Reading an antibody interface around one exposed histidine

A histidine sits in a loop at the end of a helix, with lysines and acids crowded around it. It belongs to an excisionase family DNA-binding domain protein from Thermoanaerobacterium, the target here, and the binder is an antibody Fv. The poses and binding effects described here are all computed predictions; none has been measured in a laboratory.

Target sequence: MALVYTTKEAAQLLKVDIKTIYKLKDEHKLQAVKVGSKILITEQSINSYLGIIPAKTENEIRLEEENKRLKEKLRQYERHLSQIKDEILKIDIKAV

Starting antibody, heavy chain then light chain: VH: EVQLQESGPSLVKPSQTLSLTCSVTGDSITNRSWSWIRKFPGNKLEYMGYINYNGNTLYHPSLKSRISITRDTSKNQYYLQLNSVTTEDTATYYCASGMPSVWGAGTTVTVSS VL: DIVLTQSPATLSVTPGDSVSLSCRASQSIEYNLHWYQQKSHESPRLLIKYVDDLESGIPSRFSGSGSGTDFTLSINSVETEDFGMYFCQQTWDEIPTFGGGTKLEIK

The predicted pose of the binder on its target:
């Protein structure tokens, strides 16, 4: 379970002012989660920003690489299918 | 110095898919988040969504069923795909980065029969 | 959803006048309010970020103030190049929203 921090806590942890936390969140270098009316910064994103990488098993690394490849191939197929749909829409089919 | 340039069709028929490309120079596409923003007739701006430096996306809730933002790191490009367009999708489309602090020149897309 | 209400919708002024543009948020957004300018046939340009942080290259006649829900963009001694649309934007939400804009036009 990932821990979360308030923006004030994140600022204290990183030793920066709160506007810097909002800037990093808006640049998507820190990940925010909205809970009720509060914005919380995930510990995972703070660790990634600081270069702290948790240990992963060989199997976790392998599966992440497979997932990345499959997601990219899926995006390519979706793009090709959209192109095919657009080409079909250009065809005037009167016999049906 | 990061520069963004949109390209794609200026006219799309209703029910078709709008596909736009943003070509990025001056930085690697994996170093930043990249977004699409559109401006409707009447000067209303809408933030459509972004693709993060790690490839994850977030979309405006009203567009989530129709929108796709993807990238090709080898070409340093990212893409907008908006399915099943209607005349209400007529707008000027911008690619952007930052909050956004950097904007492309914009491309006007008209959805008309 | 956070609604940003800009007023006035149109502001007609003579070059040299000083003006203030208002943006009101439907809930507190703390400091997460930014100002953009868009001139005819141009892309939007970021002027001020986080209420009062002037973007690099923006003239010092532009300034911002406010907090929470009520925010102001001030232009001291408007120049002819300043006419155009001005938008406020909030980044409190994951998906930012923009105000409806104020048109600054020559009187």
């Amino acid at each position: 379970m990932a821990l979360v921090y308030t923006t004030k806590e994140a600022a204290q942890l990183l030793k920066v002012d709160i506007k810097t936390i909002y800037k990093l969140k808006d640049e998507h270098k820190l990940q925010a989660v909205k809970v009720g009316s509060k914005i919380l910064i995930t510990e995972q994103s703070i660790n990634s920003y600081l270069g702290i990488i948790p240990a992963k098993t060989e199997n976790e690394i392998r599966l992440e690489e497979e997932n990345k490849r499959l997601k990219e191939k899926l995006r390519q197929y979706e793009r090709h299918l959209s192109q095919i749909k657009d080409e079909i829409l250009k065809i005037d089919i009167k016999a049906v | 110095e990061v520069q963004l340039q949109e390209s794609g069709p200026s006219l799309v028929k209703p029910s078709q898919t709008l596909s736009l490309t943003c070509s990025v120079t001056g930085d690697s596409i994996t170093n930043r988040s990249w977004s699409w923003i559109r401006k409707f007739p009447g000067n209303k701006l809408e933030y459509m969504g972004y693709i993060n430096y790690n490839g994850n996306t977030l979309y405006h809730p009203s567009l989530k069923s129709r929108i796709s933002i993807t990238r090709d790191t080898s070409k340093n490009q990212y893409y907008l795909q908006l399915n099943s367009v209607t005349t209400e999708d007529t707008a000027t489309y911008y690619c952007a980065s930052g909050m956004p602090s950097v904007w492309g020149a914009g491309t006007t897309v008209t959805v008309s029969s | 959803d956070i609604v940003l209400t800009q007023s006035p919708a149109t502001l007609s002024v003579t070059p040299g006048d000083s003006v203030s543009l208002s943006c009101r948020a439907s809930q507190s957004i703390e400091y997460n309010l930014h100002w953009y300018q868009q001139k005819s046939h141009e892309s939007p340009r970021l002027l001020i970020k986080y209420v009062d942080d002037l973007e690099s290259g923006i003239p010092s006649r532009f300034s911002g103030s406010g907090s929470g829900t009520d925010f102001t963009l001030s232009i001291n001694s408007v120049e002819t190049e300043d006419f155009g649309m001005y938008f406020c934007q909030q980044t409190w939400d994951e998906i930012p929203t923009f105000g409806g804009g104020t048109k600054l036009e020559i009187k």

Residues are numbered sequentially along each chain. The histidine is the target's H28, and in the starting model heavy-chain S33, Y50 and Y53 gather around it. The light chain covers the neighboring helix: its Y50 lies over the target's K19, Y22 and K23, its D52 and D53 pair with K19, and its W92 and D93 reach the target's I39 and K34. Each variant below is compared with the reference, meaning the best design so far.

What happens when light-chain N32, in the first light-chain loop (CDR-L1), becomes isoleucine, N32->I? The variant is predicted to bind better and becomes the reference. Both side chains rest against the target's Y22, but isoleucine is greasy where asparagine is polar, which probably suits an aromatic ring better. Light-chain W92 also gains contact with the target's K34, while light-chain Y31 lets go of K19.

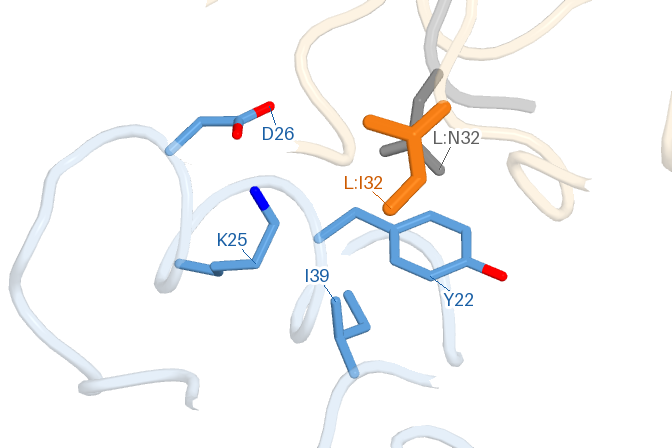
Light-chain N32->I beside the target's Y22, K25, D26 and I39, with the old side chain in gray, the new one in orange and the target in blue. The close-ups each come from a single predicted structure, whose polar contacts are dashed; a bond that most other predictions lack is treated as absent in the text.

Can heavy-chain S33->V, in CDR-H1, be combined with light-chain I32->S? This pair is predicted to bind worse, so the reference stays. V33 still touches the target's H28 but gives up serine's hydrogen bond to it, and S32 has almost no contact with Y22. Either loss could matter, and the pair cannot separate them.

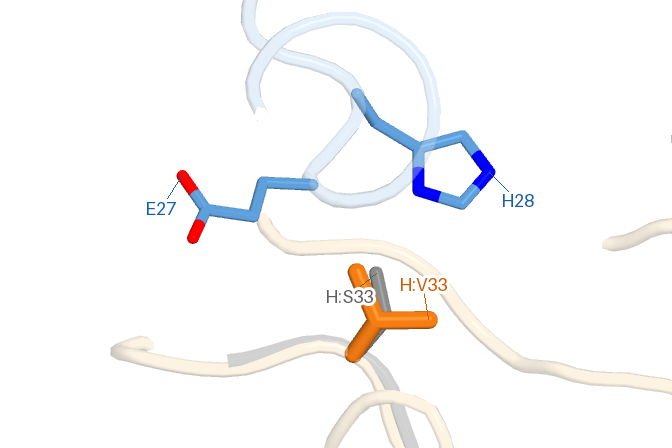
Heavy-chain S33->V near the target's E27 and H28, with the old binder laid onto the new pose.

What if heavy-chain N52->L, in CDR-H2, comes with light-chain I32->G? Predicted affinity falls, and the mutations are dropped. L52 keeps asparagine's place against the target's H28, whereas G32 has no side chain to offer and loses Y22. Light-chain E30 and Y31 pick up contacts with Y22 and K19, evidently without making up the difference.

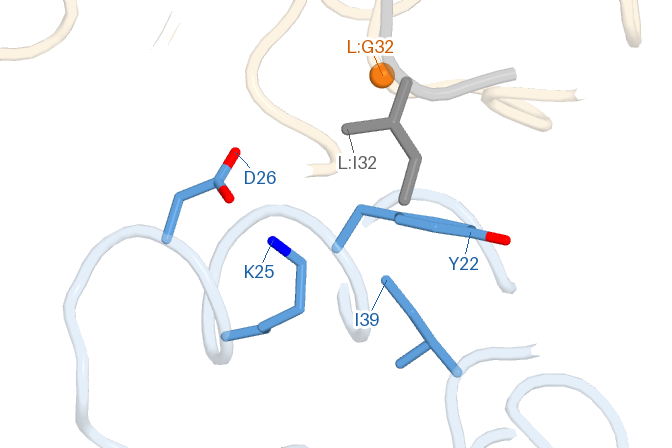
Light-chain I32->G, with the target's Y22, K25, D26 and I39.

How does the interface take heavy-chain S33->G together with light-chain H34->F, a CDR-L1 change? It comes out far behind in the prediction, and the reference is kept. The model does not settle on a reliable arrangement, so there are no new contacts to interpret. In the reference, S33 hydrogen-bonds to the target's H28, while H34 only grazes D26. The cause remains open.

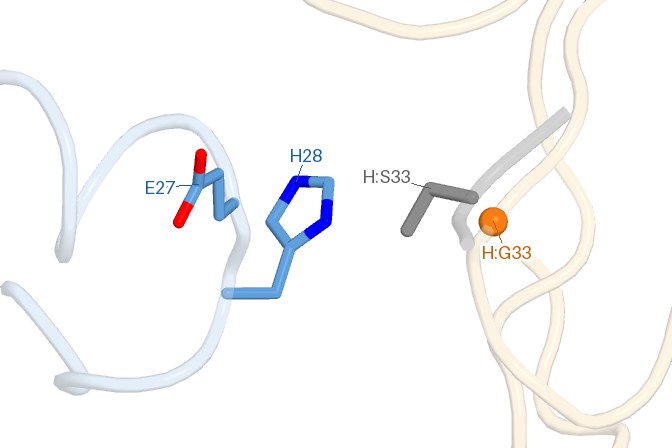
Heavy-chain S33->G near the target's E27 and H28, with the variant laid onto the earlier design's pose.

Could smaller or charged side chains replace two tyrosines, through heavy-chain Y53->G and light-chain Y50->D, both in second CDR loops? The double variant is predicted to bind far more weakly and is set aside. Again no dependable pose emerges. In the reference, heavy-chain Y53 covers the target's H28, and light-chain Y50 spreads over K19, Y22 and K23 and hydrogen-bonds to D26. Both mutations remove an aromatic ring, a likely source of the loss, though their shares are unknown.

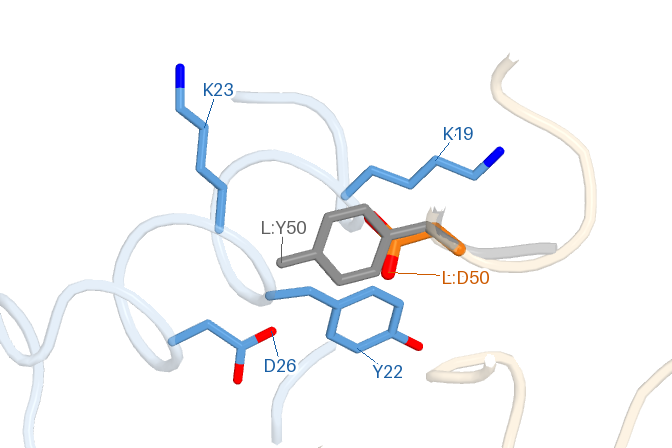
Light-chain Y50->D with the target's K19, Y22, K23 and D26, the variant laid onto the earlier design's pose.

Does a new positive charge help, with heavy-chain L58->K in CDR-H2 alongside light-chain I32->G? Together they are predicted to impair binding, and the reference is unchanged. Position 58 has no lasting target contact before or after. G32 loses isoleucine's hold on Y22, and although light-chain Y31 now reaches the target's I18 and K19, that does not rescue the pair. The missing greasy side chain is the more visible change, but not a proven cause.

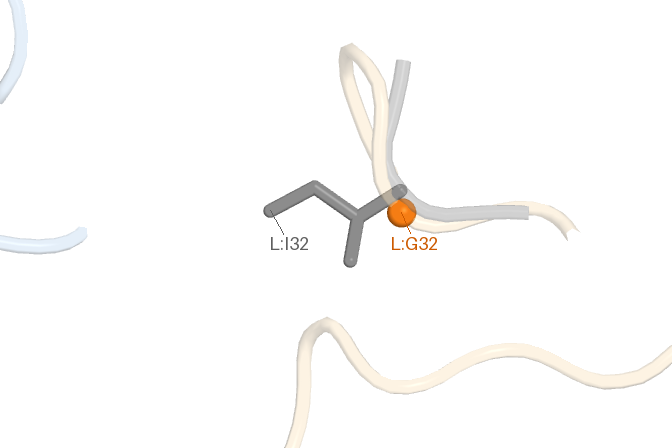
Light-chain I32->G, with the old binder laid onto the new pose and no target residue close enough to be drawn.

What about a larger ring and an acid side by side, light-chain I32->F with light-chain Y50->E? Predicted affinity falls sharply, so neither mutation is carried forward. The pose is unreliable, and the contacts cannot say which change does the harm. One plausible problem is that glutamate puts a negative charge where tyrosine had been hydrogen-bonding to the target's acidic D26.

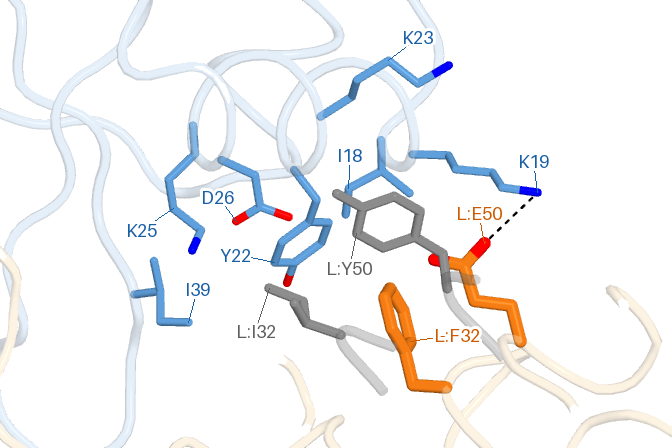
Light-chain I32->F and Y50->E, with the target's I18, K19, Y22, K23, K25, D26 and I39.

Is the hydroxyl of heavy-chain Y53 needed, or will Y53->F do? The two are predicted to bind about equally well, and the reference stays. The tyrosine side chain hydrogen-bonds to the backbone of the target's H28; phenylalanine cannot, yet its ring still rests on the histidine. This suggests that the hydrogen bond adds little here.

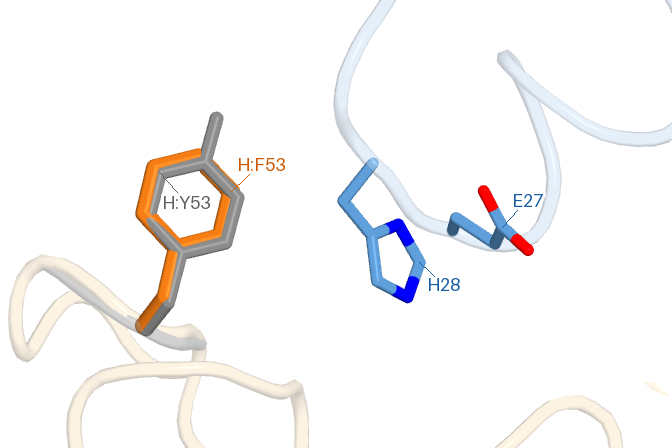
Heavy-chain Y53->F near the target's E27 and H28, with the old binder laid onto the new pose.

Can two more tyrosines be exchanged, with heavy-chain Y50->I in CDR-H2 and light-chain Y31->H in CDR-L1? The prediction shows no real difference, and the reference holds. I50 has much less contact with the target's H28 than tyrosine did, while H31 sits more firmly against Y22. The two effects may offset each other, but the pair cannot show it.

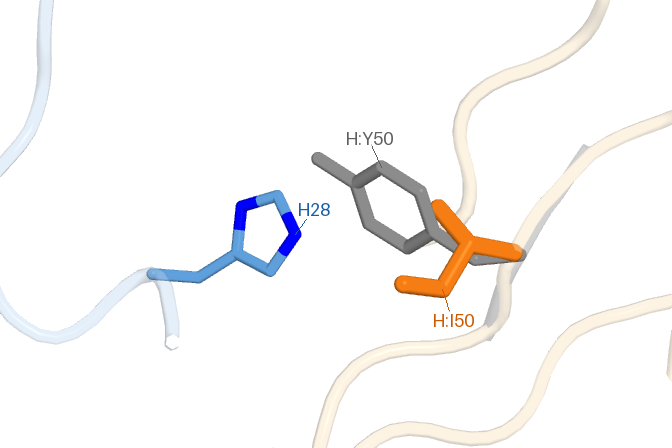
Heavy-chain Y50->I beside the target's H28, with the old binder laid onto the new pose.

What follows from light-chain H34->P combined with light-chain D53->A, in CDR-L2? This variant is predicted to bind far worse and is not kept. No trustworthy pose is found. In the reference, D53 forms a salt bridge with the target's K19, which alanine, having no charge, cannot replace. That probably contributes, but the proline may be harmful too.

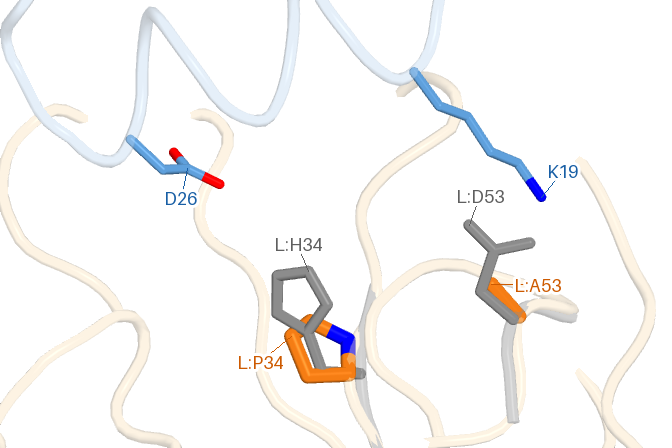
Light-chain H34->P and D53->A with the target's K19 and D26, the variant laid onto the earlier design's pose.

Would heavy-chain Y53->H and light-chain I32->L be a gentler pair? It comes out behind in the prediction, leaving the reference in place. L32 still meets the target's Y22, but H53 has little contact with H28. The whole pose also shifts, and light-chain Y50 loses its backbone hydrogen bond to K19 and its side-chain bond to the backbone of Y22. With so much moving, neither mutation can be singled out.

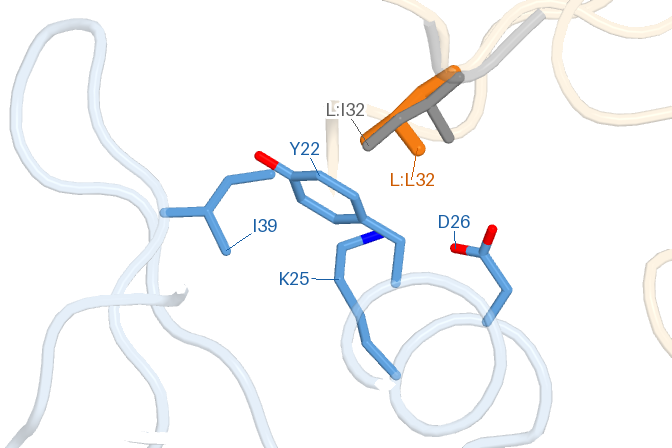
Light-chain I32->L near the target's Y22, K25, D26 and I39, with the old binder laid onto the new pose.

What do heavy-chain S33->V and heavy-chain M99->N, in CDR-H3, do together? The pair is predicted to bind more tightly, and both mutations enter the reference. V33 loses the hydrogen bond to the target's H28 but touches both E27 and H28. N99 meets D26, where methionine had no steady partner; a polar side chain probably suits that acid better. Heavy-chain R71, in the framework, also gains a salt bridge with the target's E72. The credit is shared.

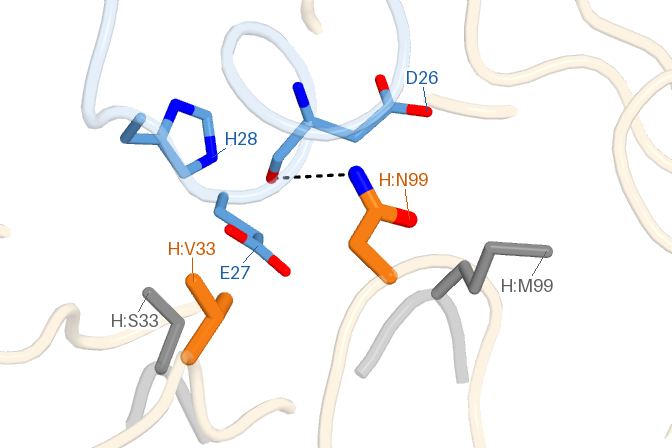
Heavy-chain S33->V and M99->N with the target's D26, E27 and H28, the old binder laid onto the new pose.

Does one extra carbon matter in light-chain V51->I, in CDR-L2? Predicted affinity drops by a large margin, and V51 is retained. Neither side chain has a steady target contact. Light-chain E30 loses a hydrogen bond to the target's T7, while neighboring Y50 gains contact with D26. These changes do not explain so large a fall.

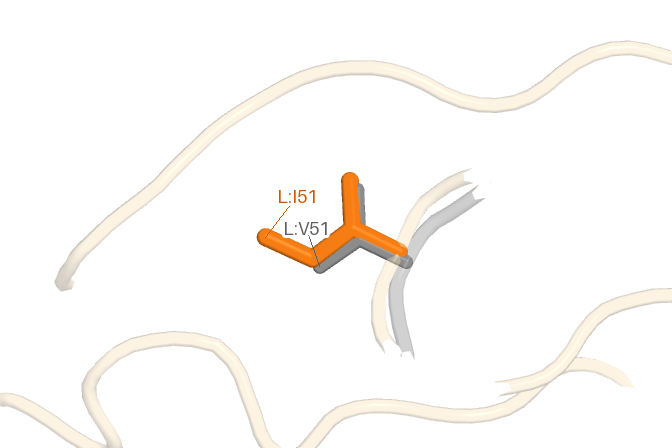
Light-chain V51->I, with no target residue close enough to be drawn.

Can heavy-chain Y50 do without its ring, as Y50->L? It is predicted to bind about as well as the reference, which stays. L50 still rests on the target's H28, so a greasy side chain seems to serve as well as an aromatic one. Some surrounding contacts disappear, including V33 with H28 and R71 with E72, at no clear predicted cost.

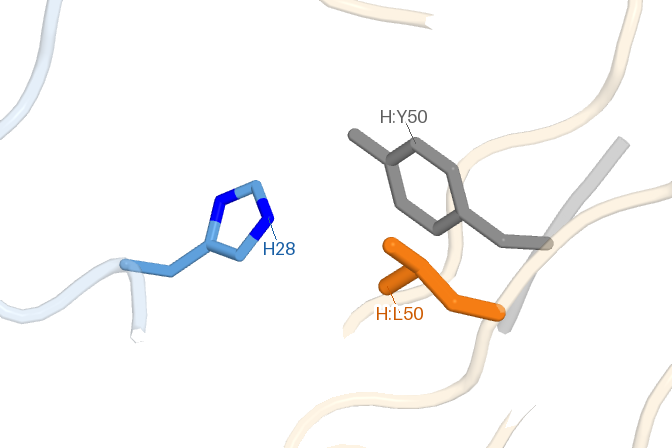
Heavy-chain Y50->L beside the target's H28.

What does light-chain I32->S do on its own? It is predicted to impair binding, and I32 remains. Serine is small and polar and hardly reaches the target's Y22, which probably accounts for some of the loss. Light-chain E30 also loses its hydrogen bond to T7.

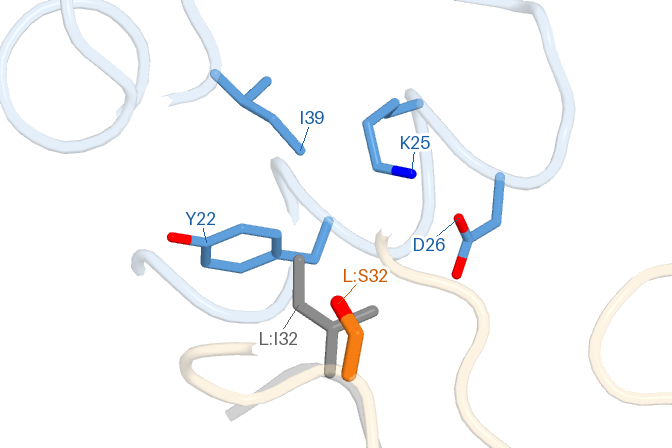
Light-chain I32->S, with the target's Y22, K25, D26 and I39.

Can heavy-chain Y53 become a long, charged side chain, Y53->R? The prediction calls it a near tie, so the reference does not change. Arginine keeps a hydrogen bond to the backbone of the target's H28 but moves its packing onto K29. Sitting beside another positive charge may cancel what its reach provides.

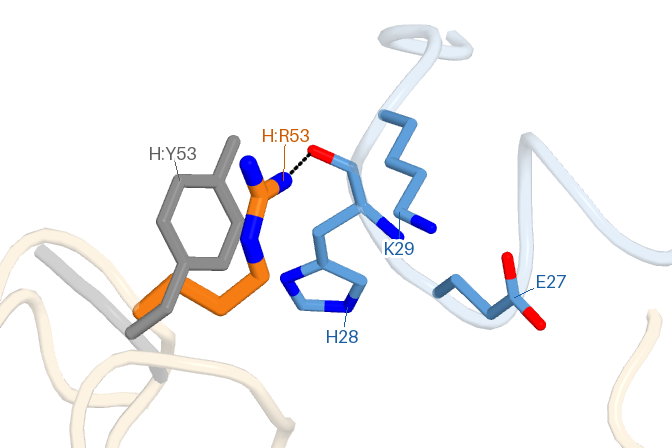
Heavy-chain Y53->R, with the target's E27, H28 and K29.

What if both loops turn greasier, with heavy-chain Y53->L and light-chain Y31->I? The pair comes out ahead in the prediction and becomes the reference. L53 only brushes the target's E27 and H28, while heavy-chain N52 gains a hydrogen bond to H28. I31 touches K19 as well as Y22, where tyrosine met only Y22. That broader contact may help, but the two mutations are not separated.

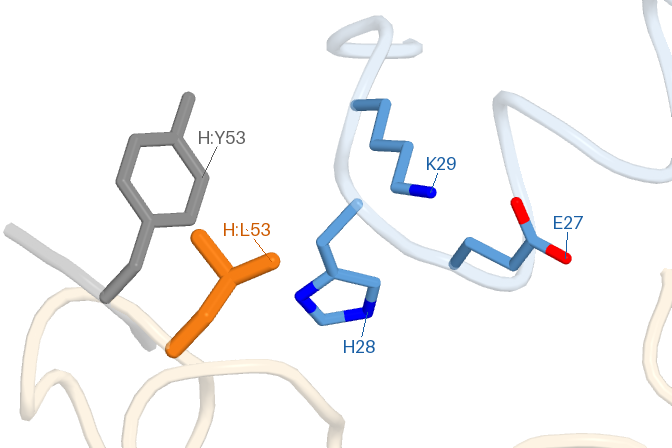
Heavy-chain Y53->L, with the target's E27, H28 and K29.

Can a charge be moved, with light-chain D52->G in CDR-L2 and light-chain W92->E in CDR-L3? This variant is predicted to bind worse, and both mutations are left out. G52 loses the salt bridge with the target's K19. E92 gains one with K34 but gives up tryptophan's contacts with S37 and K38. The new charge pairing evidently does not repay the combined losses.

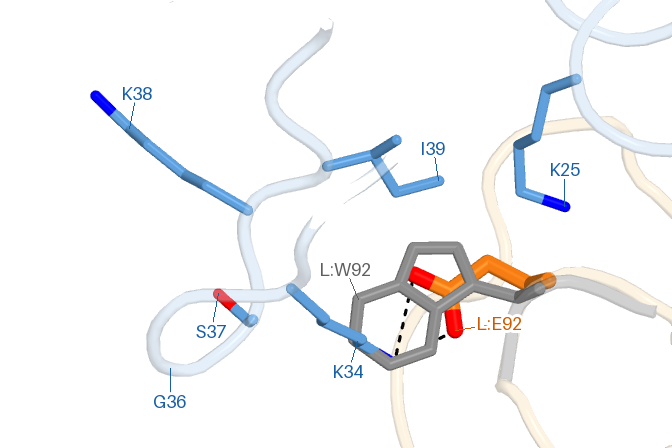
Light-chain W92->E, with the target's K25, K34, G36, S37, K38 and I39.

The best design overall therefore carries heavy-chain S33->V, Y53->L and M99->N, and light-chain Y31->I and N32->I. It is predicted to bind far better than the starting antibody.

Final antibody, heavy chain then light chain: VH: EVQLQESGPSLVKPSQTLSLTCSVTGDSITNRVWSWIRKFPGNKLEYMGYINLNGNTLYHPSLKSRISITRDTSKNQYYLQLNSVTTEDTATYYCASGNPSVWGAGTTVTVSS VL: DIVLTQSPATLSVTPGDSVSLSCRASQSIEIILHWYQQKSHESPRLLIKYVDDLESGIPSRFSGSGSGTDFTLSINSVETEDFGMYFCQQTWDEIPTFGGGTKLEIK

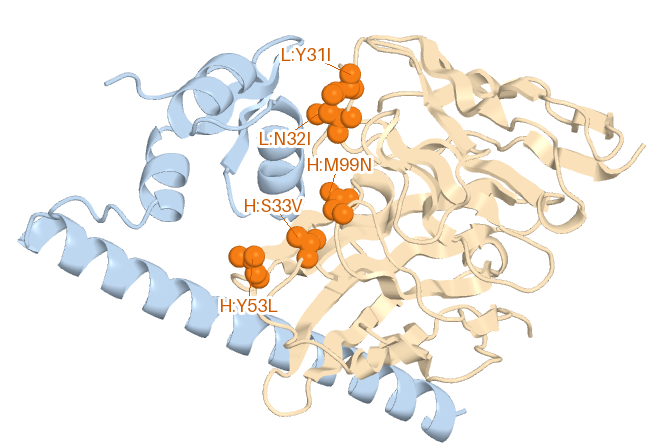
The whole final complex, with the target in pale blue, the binder in pale orange and the side chains that differ from the start as orange spheres.

What does this target want from a binder? The predictions favor a greasy side chain at light-chain 32, against Y22. Isoleucine improves on asparagine and serine alone is worse; glycine, leucine and phenylalanine appear only in losing pairs, so greasiness may not be enough. Isoleucine at light-chain 31 also looks suitable, though its evidence comes from a pair.

Around K19, the predictions favor keeping light-chain D52 and D53 as acids and Y50 as a tyrosine. Every variant that changes one of them does worse, but always with a second mutation. Light-chain W92 makes broad contact along K34 to I39, and D93 pairs with K34; D93 is never tested. Light-chain V51 is best left alone, even though its contacts do not say why, and H34 is a risky place to experiment.

Near H28, the heavy chain has more freedom. Position 50 accepts leucine, and position 53 accepts phenylalanine or arginine without clear change, while leucine at 53 belongs to a winning pair. Glycine at 33 or 53 appears only in pairs that fail badly, so stripping those side chains is best avoided. V33 and N99 are favored together, with N99 offering a polar partner to D26. The broad lesson is to match greasy side chains to Y22, acids to the lysines and polar groups to D26, and to test paired mutations singly before trusting either one.